Designing a minibinder against a gammaproteobacterial transposase

An arginine on a helix near the target's N-terminus offers a binder two things: a positive charge to pair with and a long aliphatic stem to lie against. The target is a transposase family protein from Gammaproteobacteria, and the binder is a helical miniprotein of 79 residues.

Target sequence: MNQLHLYNRILNLTSPWSVSAVELNEANEHILVTVSFNKAAELCCPKCSQPSHLYDVRKRKWRHLDTCQFQTFIEADIPRVICSEHGVLTLQVPWADGSSHYSRMLENHIVSLAQSTSYLTVSKQVKLVVHR

Starting binder: SEKAKRYKRLAELFNALDRALKDFKKAKKSGKGVKKAKKNVEKQALELIDFYNEVLESEEDFARFADLMGEVIIALLRS

Structure prediction before any mutation:
């Protein structure tokens, strides 16, 4: 699947993260990019980098940059680890900050547009609800 | 200058991918040379992505990149 390879490159993903599926839904005008974590990879505490055990996985979904008329989402099962010093922590993902529901690429694009266009123009271009 | 060389190379890569995409769409309609045209789109797309990741992004270059890459992605998903 060559679109998997393209999305790996677009998101600049490296091990242990990789795109495992890209699905086009014509009826809903959605693209879903599924990113997987290599389960054989060593798990480390995101705070102190010490080896840590898997606690569980939680599915998350992020809004990403639109693909022409299609809304694009990233979805992944994100490991949580249990660290002896810091308790249960969620691993960081390469494409988003903290608890954001938006990819970093989308957030950066919105900021860039806001610096060069009107507020109303930005909301129309990215189809975001401004009152949020 | 170094900046001028990068801009020229970026323009070449945009043009090559745009041409490859047009050729792929023509090949799909005719049914001839589809596999070769698809491979060329994929090659040119990867070259643009790799070069673009090396250059400092501007808003104008990002918009062109996103639009063309979006068209490529959709064309490949529909194939």

At the start, the binder's second helix pairs D50 with that arginine, target R9, while A45, L46 and I49 cover target H5, L6, R9 and I10. Its third helix runs from target H109, past the loop spanning L65 to F70, to the strands carrying V22, L24 and I31.

All structures and binding effects here are predicted by computation, not measured at the bench. Each variant is compared with the reference, the best design so far, and replacements always refer to the binder.

1. N15K changes a first-helix asparagine that has no lasting contact with the target. Predicted affinity is essentially unchanged, and the reference stays. The lysine finds no partner either.

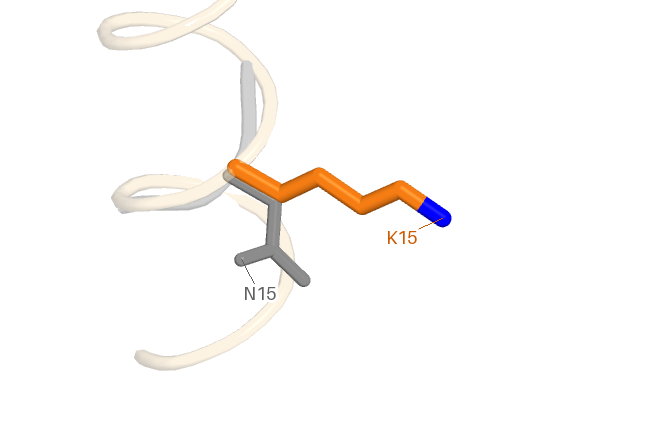
N15K, with the old side chain gray and the new one orange; target residues, otherwise blue, are too distant to appear. These views use one predicted model apiece and draw its polar contacts as dashes; the text follows the consensus of the predictions, so the two can differ.

2. K38Q replaces a second-helix lysine that does not engage the target. The variant is expected to bind about as well and is not kept. Glutamine only grazes target N2, apparently too lightly to matter.

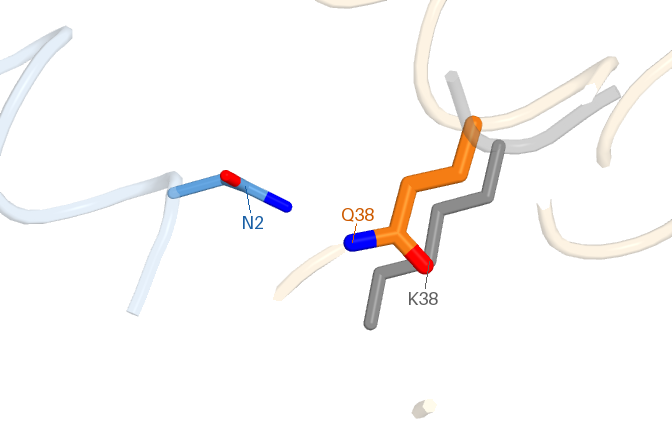
K38Q beside target N2.

3. D50E + I74R + L76F alters the salt-bridge partner of target R9, an isoleucine resting on target T67, C68 and F70, and a leucine brushing target L6. The result is a large predicted loss. No reliable bound arrangement emerges. Putting a charge against a largely nonpolar patch may be costly, but the three effects cannot be separated.

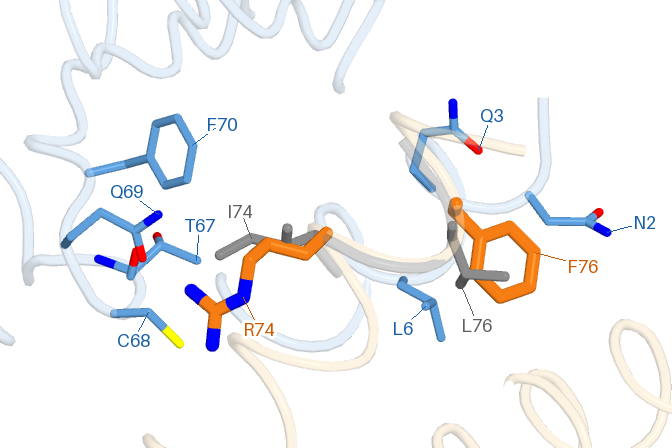
I74R and L76F overlaid on the reference pose, near target L6, T67, C68 and F70.

4. A63L enlarges a third-helix alanine with no persistent target contact. Predicted affinity holds level, so the reference stands. Leucine does reach target H109, which shows that an added contact need not bring a gain.

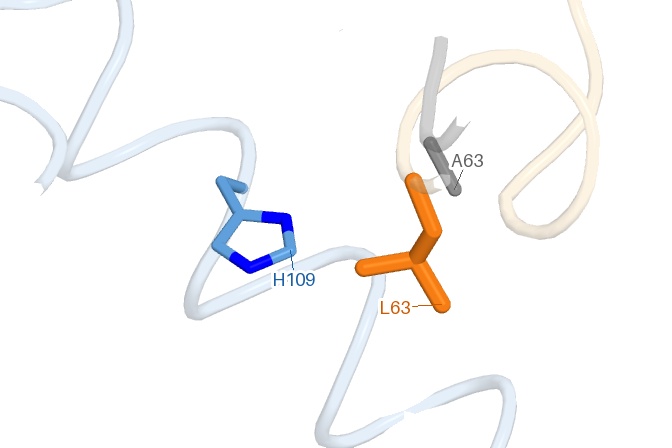
A63L beside target H109.

5. Y52M replaces a second-helix tyrosine that has no regular partner on the target. This is expected to enhance affinity, and the variant becomes the reference. Methionine has no such partner either, so the contacts do not explain the gain. Packing within the binder may be involved.

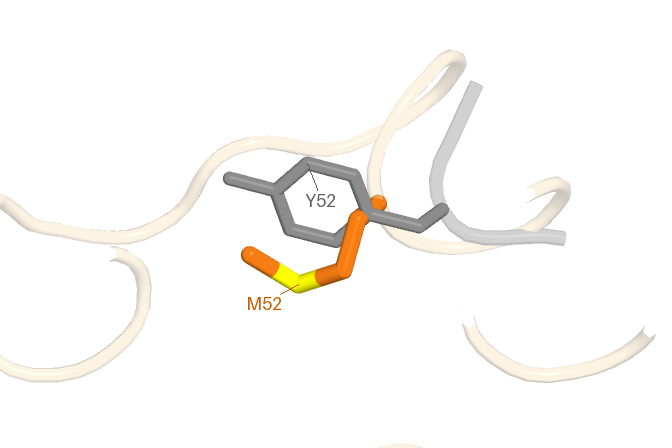
Y52M, with no target residue near enough to draw.

6. I49V + A63L + A66I trims an isoleucine lying against target R9 and I10 and enlarges two alanines that lack stable target contacts. A predicted gain follows, and all three are carried forward. V49 keeps both partners, L63 meets target H109, and I66 meets target L65. Binder M69 and I73 also pick up target L6, and I73 adds I10, while binder L77 loses target I31. Since A63L alone was neutral earlier, the other replacements or the combination probably matter, perhaps by seating the helices more snugly.

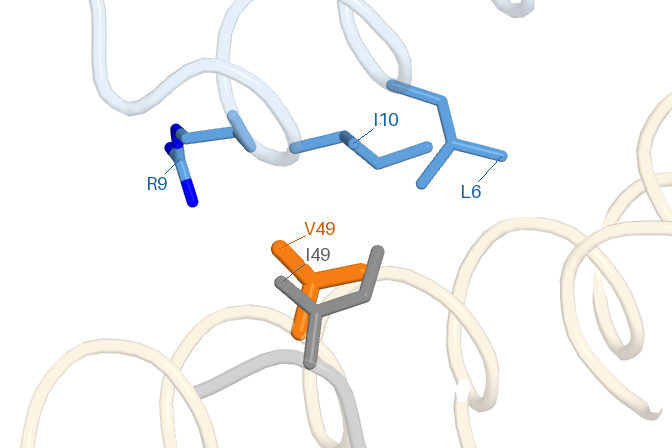
I49V among target L6, R9 and I10.

7. I74L shifts the branch point of the side chain covering target T67, C68 and F70. No real change in affinity is predicted, and isoleucine stays. Leucine covers the same residues, and binder L77 regains target I31. Either aliphatic shape seems to suit this patch.

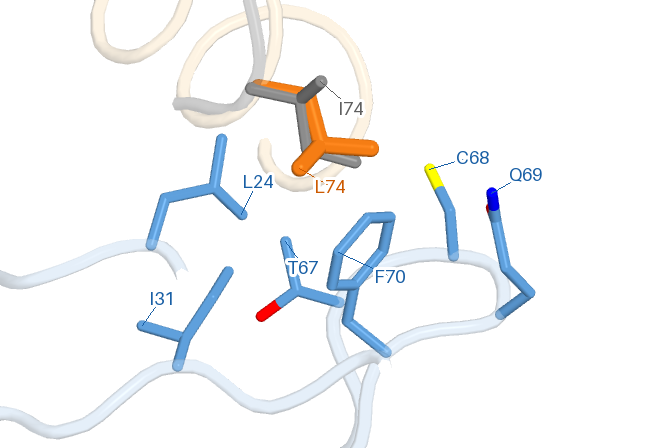
I74L with target I31, T67, C68 and F70.

8. L77Y replaces the leucine nestled among target Q3, V22 and L24. It is expected to reduce affinity sharply. The binder can no longer be placed with confidence, plausibly because a long, rigid ring with a hydroxyl does not fit this mostly aliphatic pocket.

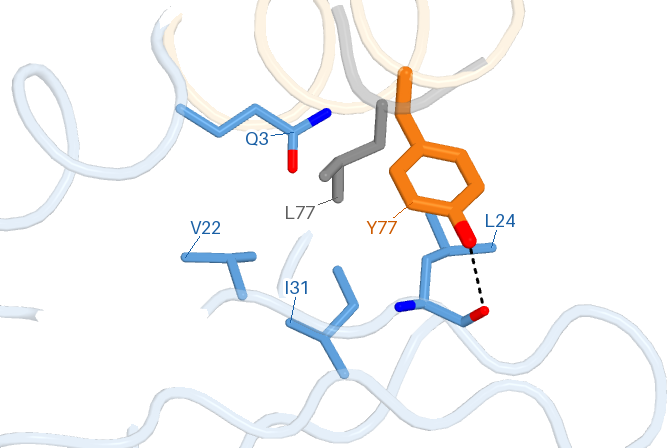
L77Y among target Q3, V22, L24 and I31.

9. G70Q adds a side chain where the third helix skims target T67 and C68. The predicted loss is large. There is no dependable model of the complex, but glycine probably lets the helix approach the loop more closely than glutamine can.

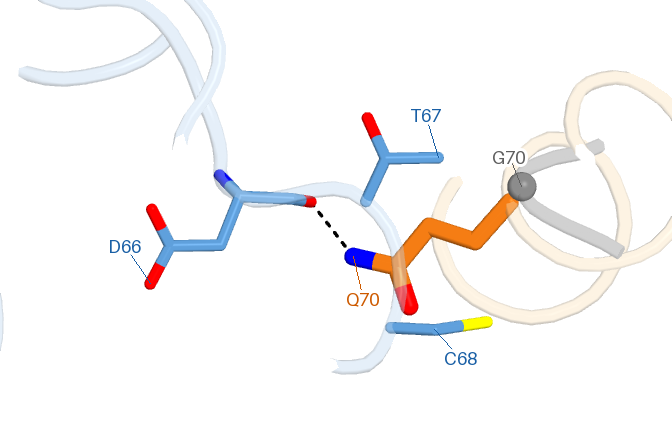
G70Q next to target D66, T67 and C68.

10. V49F puts an aromatic ring in place of the valine touching target R9 and I10. Predicted affinity falls steeply. Phenylalanine retains both partners, but its neighbours suffer: binder A45 loses target L6, L46 loses target H5, and N53 loses its hydrogen bond to the backbone of target R9. Although binder L77 recovers target I31, the ring seems to prop the second helix away where isoleucine and valine both fit.

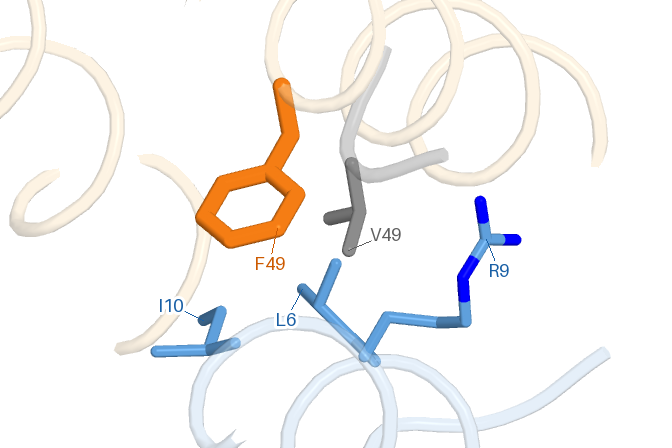
V49F among target L6, R9 and I10.

11. D67R + E71A + L76M changes two acidic residues at the fringe of target C68 and the leucine brushing target L6. Together they are expected to reduce affinity greatly. R67 and A71 remain marginal contacts, while M76 lies against target N2 and Q3. Those contacts do not account for the loss, though the shift toward positive charge might contribute.

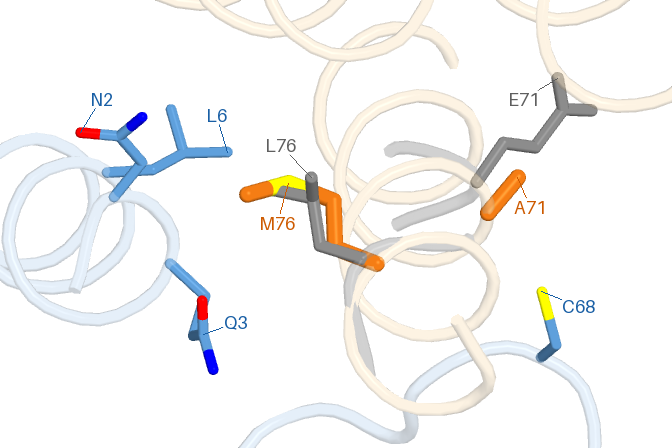
L76M and E71A with target N2, Q3, L6 and C68.

12. L63Y exchanges the leucine resting on target H109. This brings a predicted loss. Tyrosine keeps that contact and adds target L113, so lost partners are not the explanation. Alanine and leucine are both tolerated here, and the larger, more polar ring may be harder to accommodate.

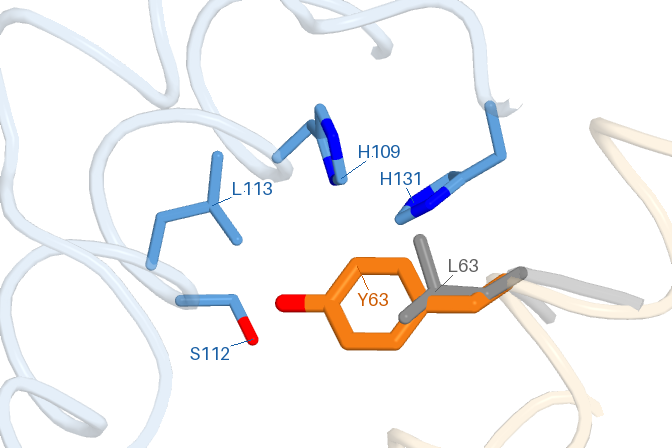
L63Y with target H109, S112, L113 and H131.

13. A45N + N53T + E59P replaces an alanine against target L6, an asparagine hydrogen-bonded to the backbone of target R9, and a glutamate hydrogen-bonded to target H109 and S112. A large loss is predicted, with no convincing bound position. Asparagine could crowd the target leucine, threonine may fall short of the backbone, and proline cannot make glutamate's hydrogen bonds. Any of these could be responsible.

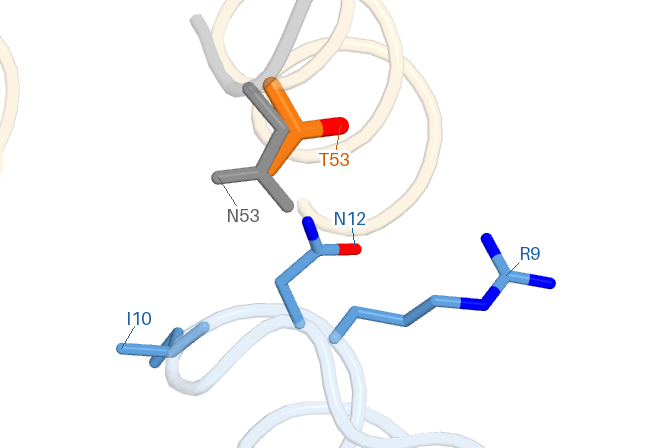
N53T overlaid on the reference pose, near target R9, I10 and N12.

14. F51H changes a second-helix phenylalanine with no sustained target contact. The variant is expected to enhance affinity and takes over as the reference. Histidine also stays off the target. Elsewhere, binder I66 gains target H109 and L77 gains target I31, while binder N53, L63 and I73 let go of target R9, H109 and L6, respectively. The benefit is presumably indirect, as this mixed exchange does not clearly explain it.

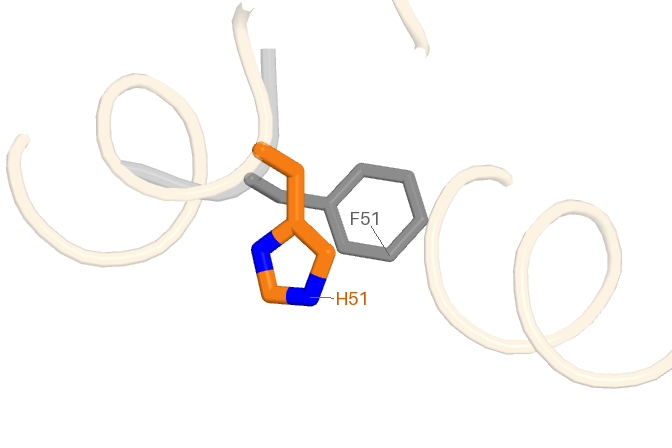
F51H, with no target residue close enough to show.

15. G70Q + I73T + L76M replaces the glycine skimming target T67 and C68, the isoleucine against target Y7 and T67, and the leucine grazing target L6. The outcome is a heavy predicted loss. Yet new hydrogen bonds form, from Q70 to target T67 and T72 and from T73 to target Q3 and Y7, and M76 meets target Q3. Binder M52 now reaches target I10 and M105, while binder A45, I66 and I74 each lose a partner. The binder appears to shift, and its new polar contacts may not repay the cost of shedding water.

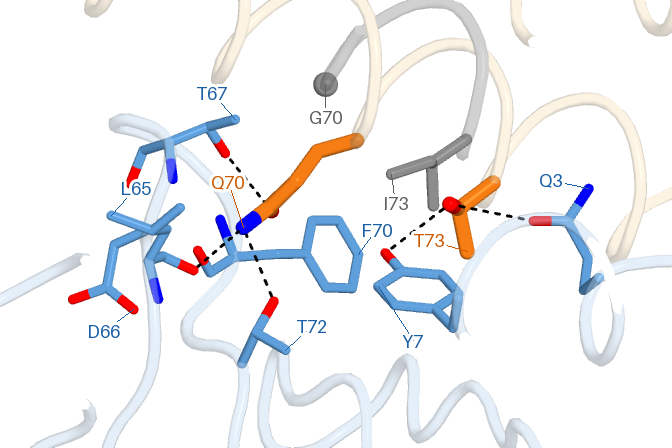
I73T and G70Q with target Q3, Y7, T67, F70 and T72.

16. M69L + G70Q + E71A alters the methionine covering target L6 and I10 and two residues lightly touching the target loop around C68. Affinity is expected to drop substantially, and the binding geometry is left uncertain. G70Q was damaging by itself and could suffice, so little can be concluded about the other two.

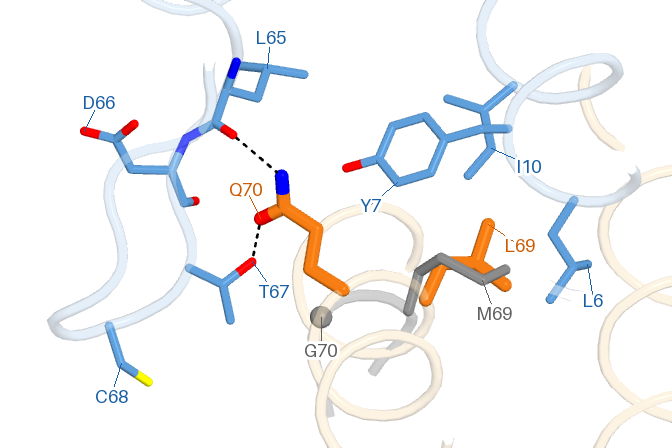
G70Q and M69L with target L6, I10, T67 and C68.

17. G70Q is made alone, now in the reference carrying H51, where the glycine still just reaches target T67 and C68. Again the predicted loss is large. This time glutamine is modelled against both residues, with a hydrogen bond to the C68 backbone. However, binder E59 loses its hydrogen bond to target S116, and F62 leaves target L65. Making room for the side chain probably displaces the start of the third helix.

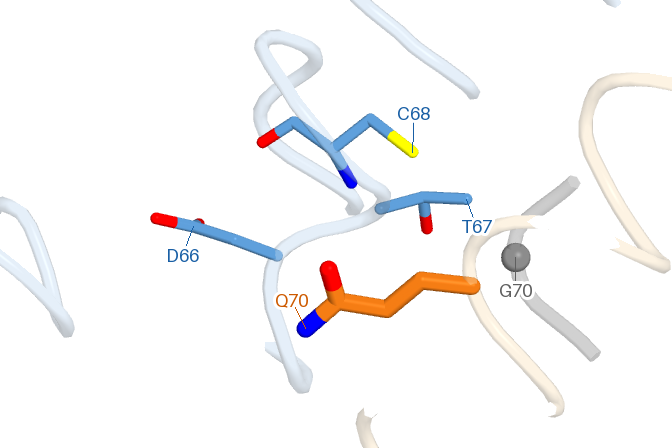
G70Q beside target D66, T67 and C68.

The best design is variant 14, which carries I49V + F51H + Y52M + A63L + A66I and shows a large predicted gain over the start, with a confidently modelled interface.

Final binder: SEKAKRYKRLAELFNALDRALKDFKKAKKSGKGVKKAKKNVEKQALELVDHMNEVLESEEDFLRFIDLMGEVIIALLRS

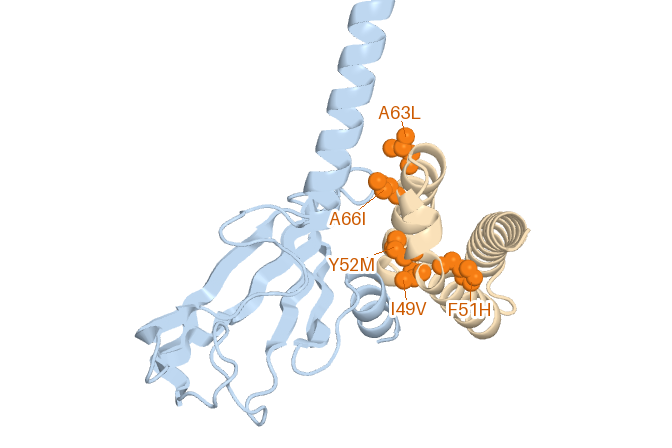
The final complex, with the target pale blue, the binder pale orange and side chains that differ from the start as orange spheres.

The predictions favor a closely fitted hydrophobic face with polar contacts at its edges. On the binder's second helix, that means a small A45 and an aliphatic L46 over target L6, and a compact branched residue at 49 against target R9 and I10. On the third, F62 and I66 cover target L65 and H109, M69 covers target L6 and I10, and I73 meets target Y7 and T67. Position 74 accepts isoleucine or leucine against target F70, and leucine at 77 suits the pocket on the target's strands. Around this core, binder D50 and R78 form salt bridges with target R9 and E26, and binder E42 and E59 hydrogen-bond to target N2 and S116, although none of these four was varied alone.

Positions outside the interface also count, with histidine favored at 51 and methionine at 52. The predictions favor keeping glycine at 70 and avoiding glutamine there, phenylalanine at 49, and tyrosine at 63 or 77. Against this target, extra contacts from one larger side chain appear to be worth less than keeping both helices well seated.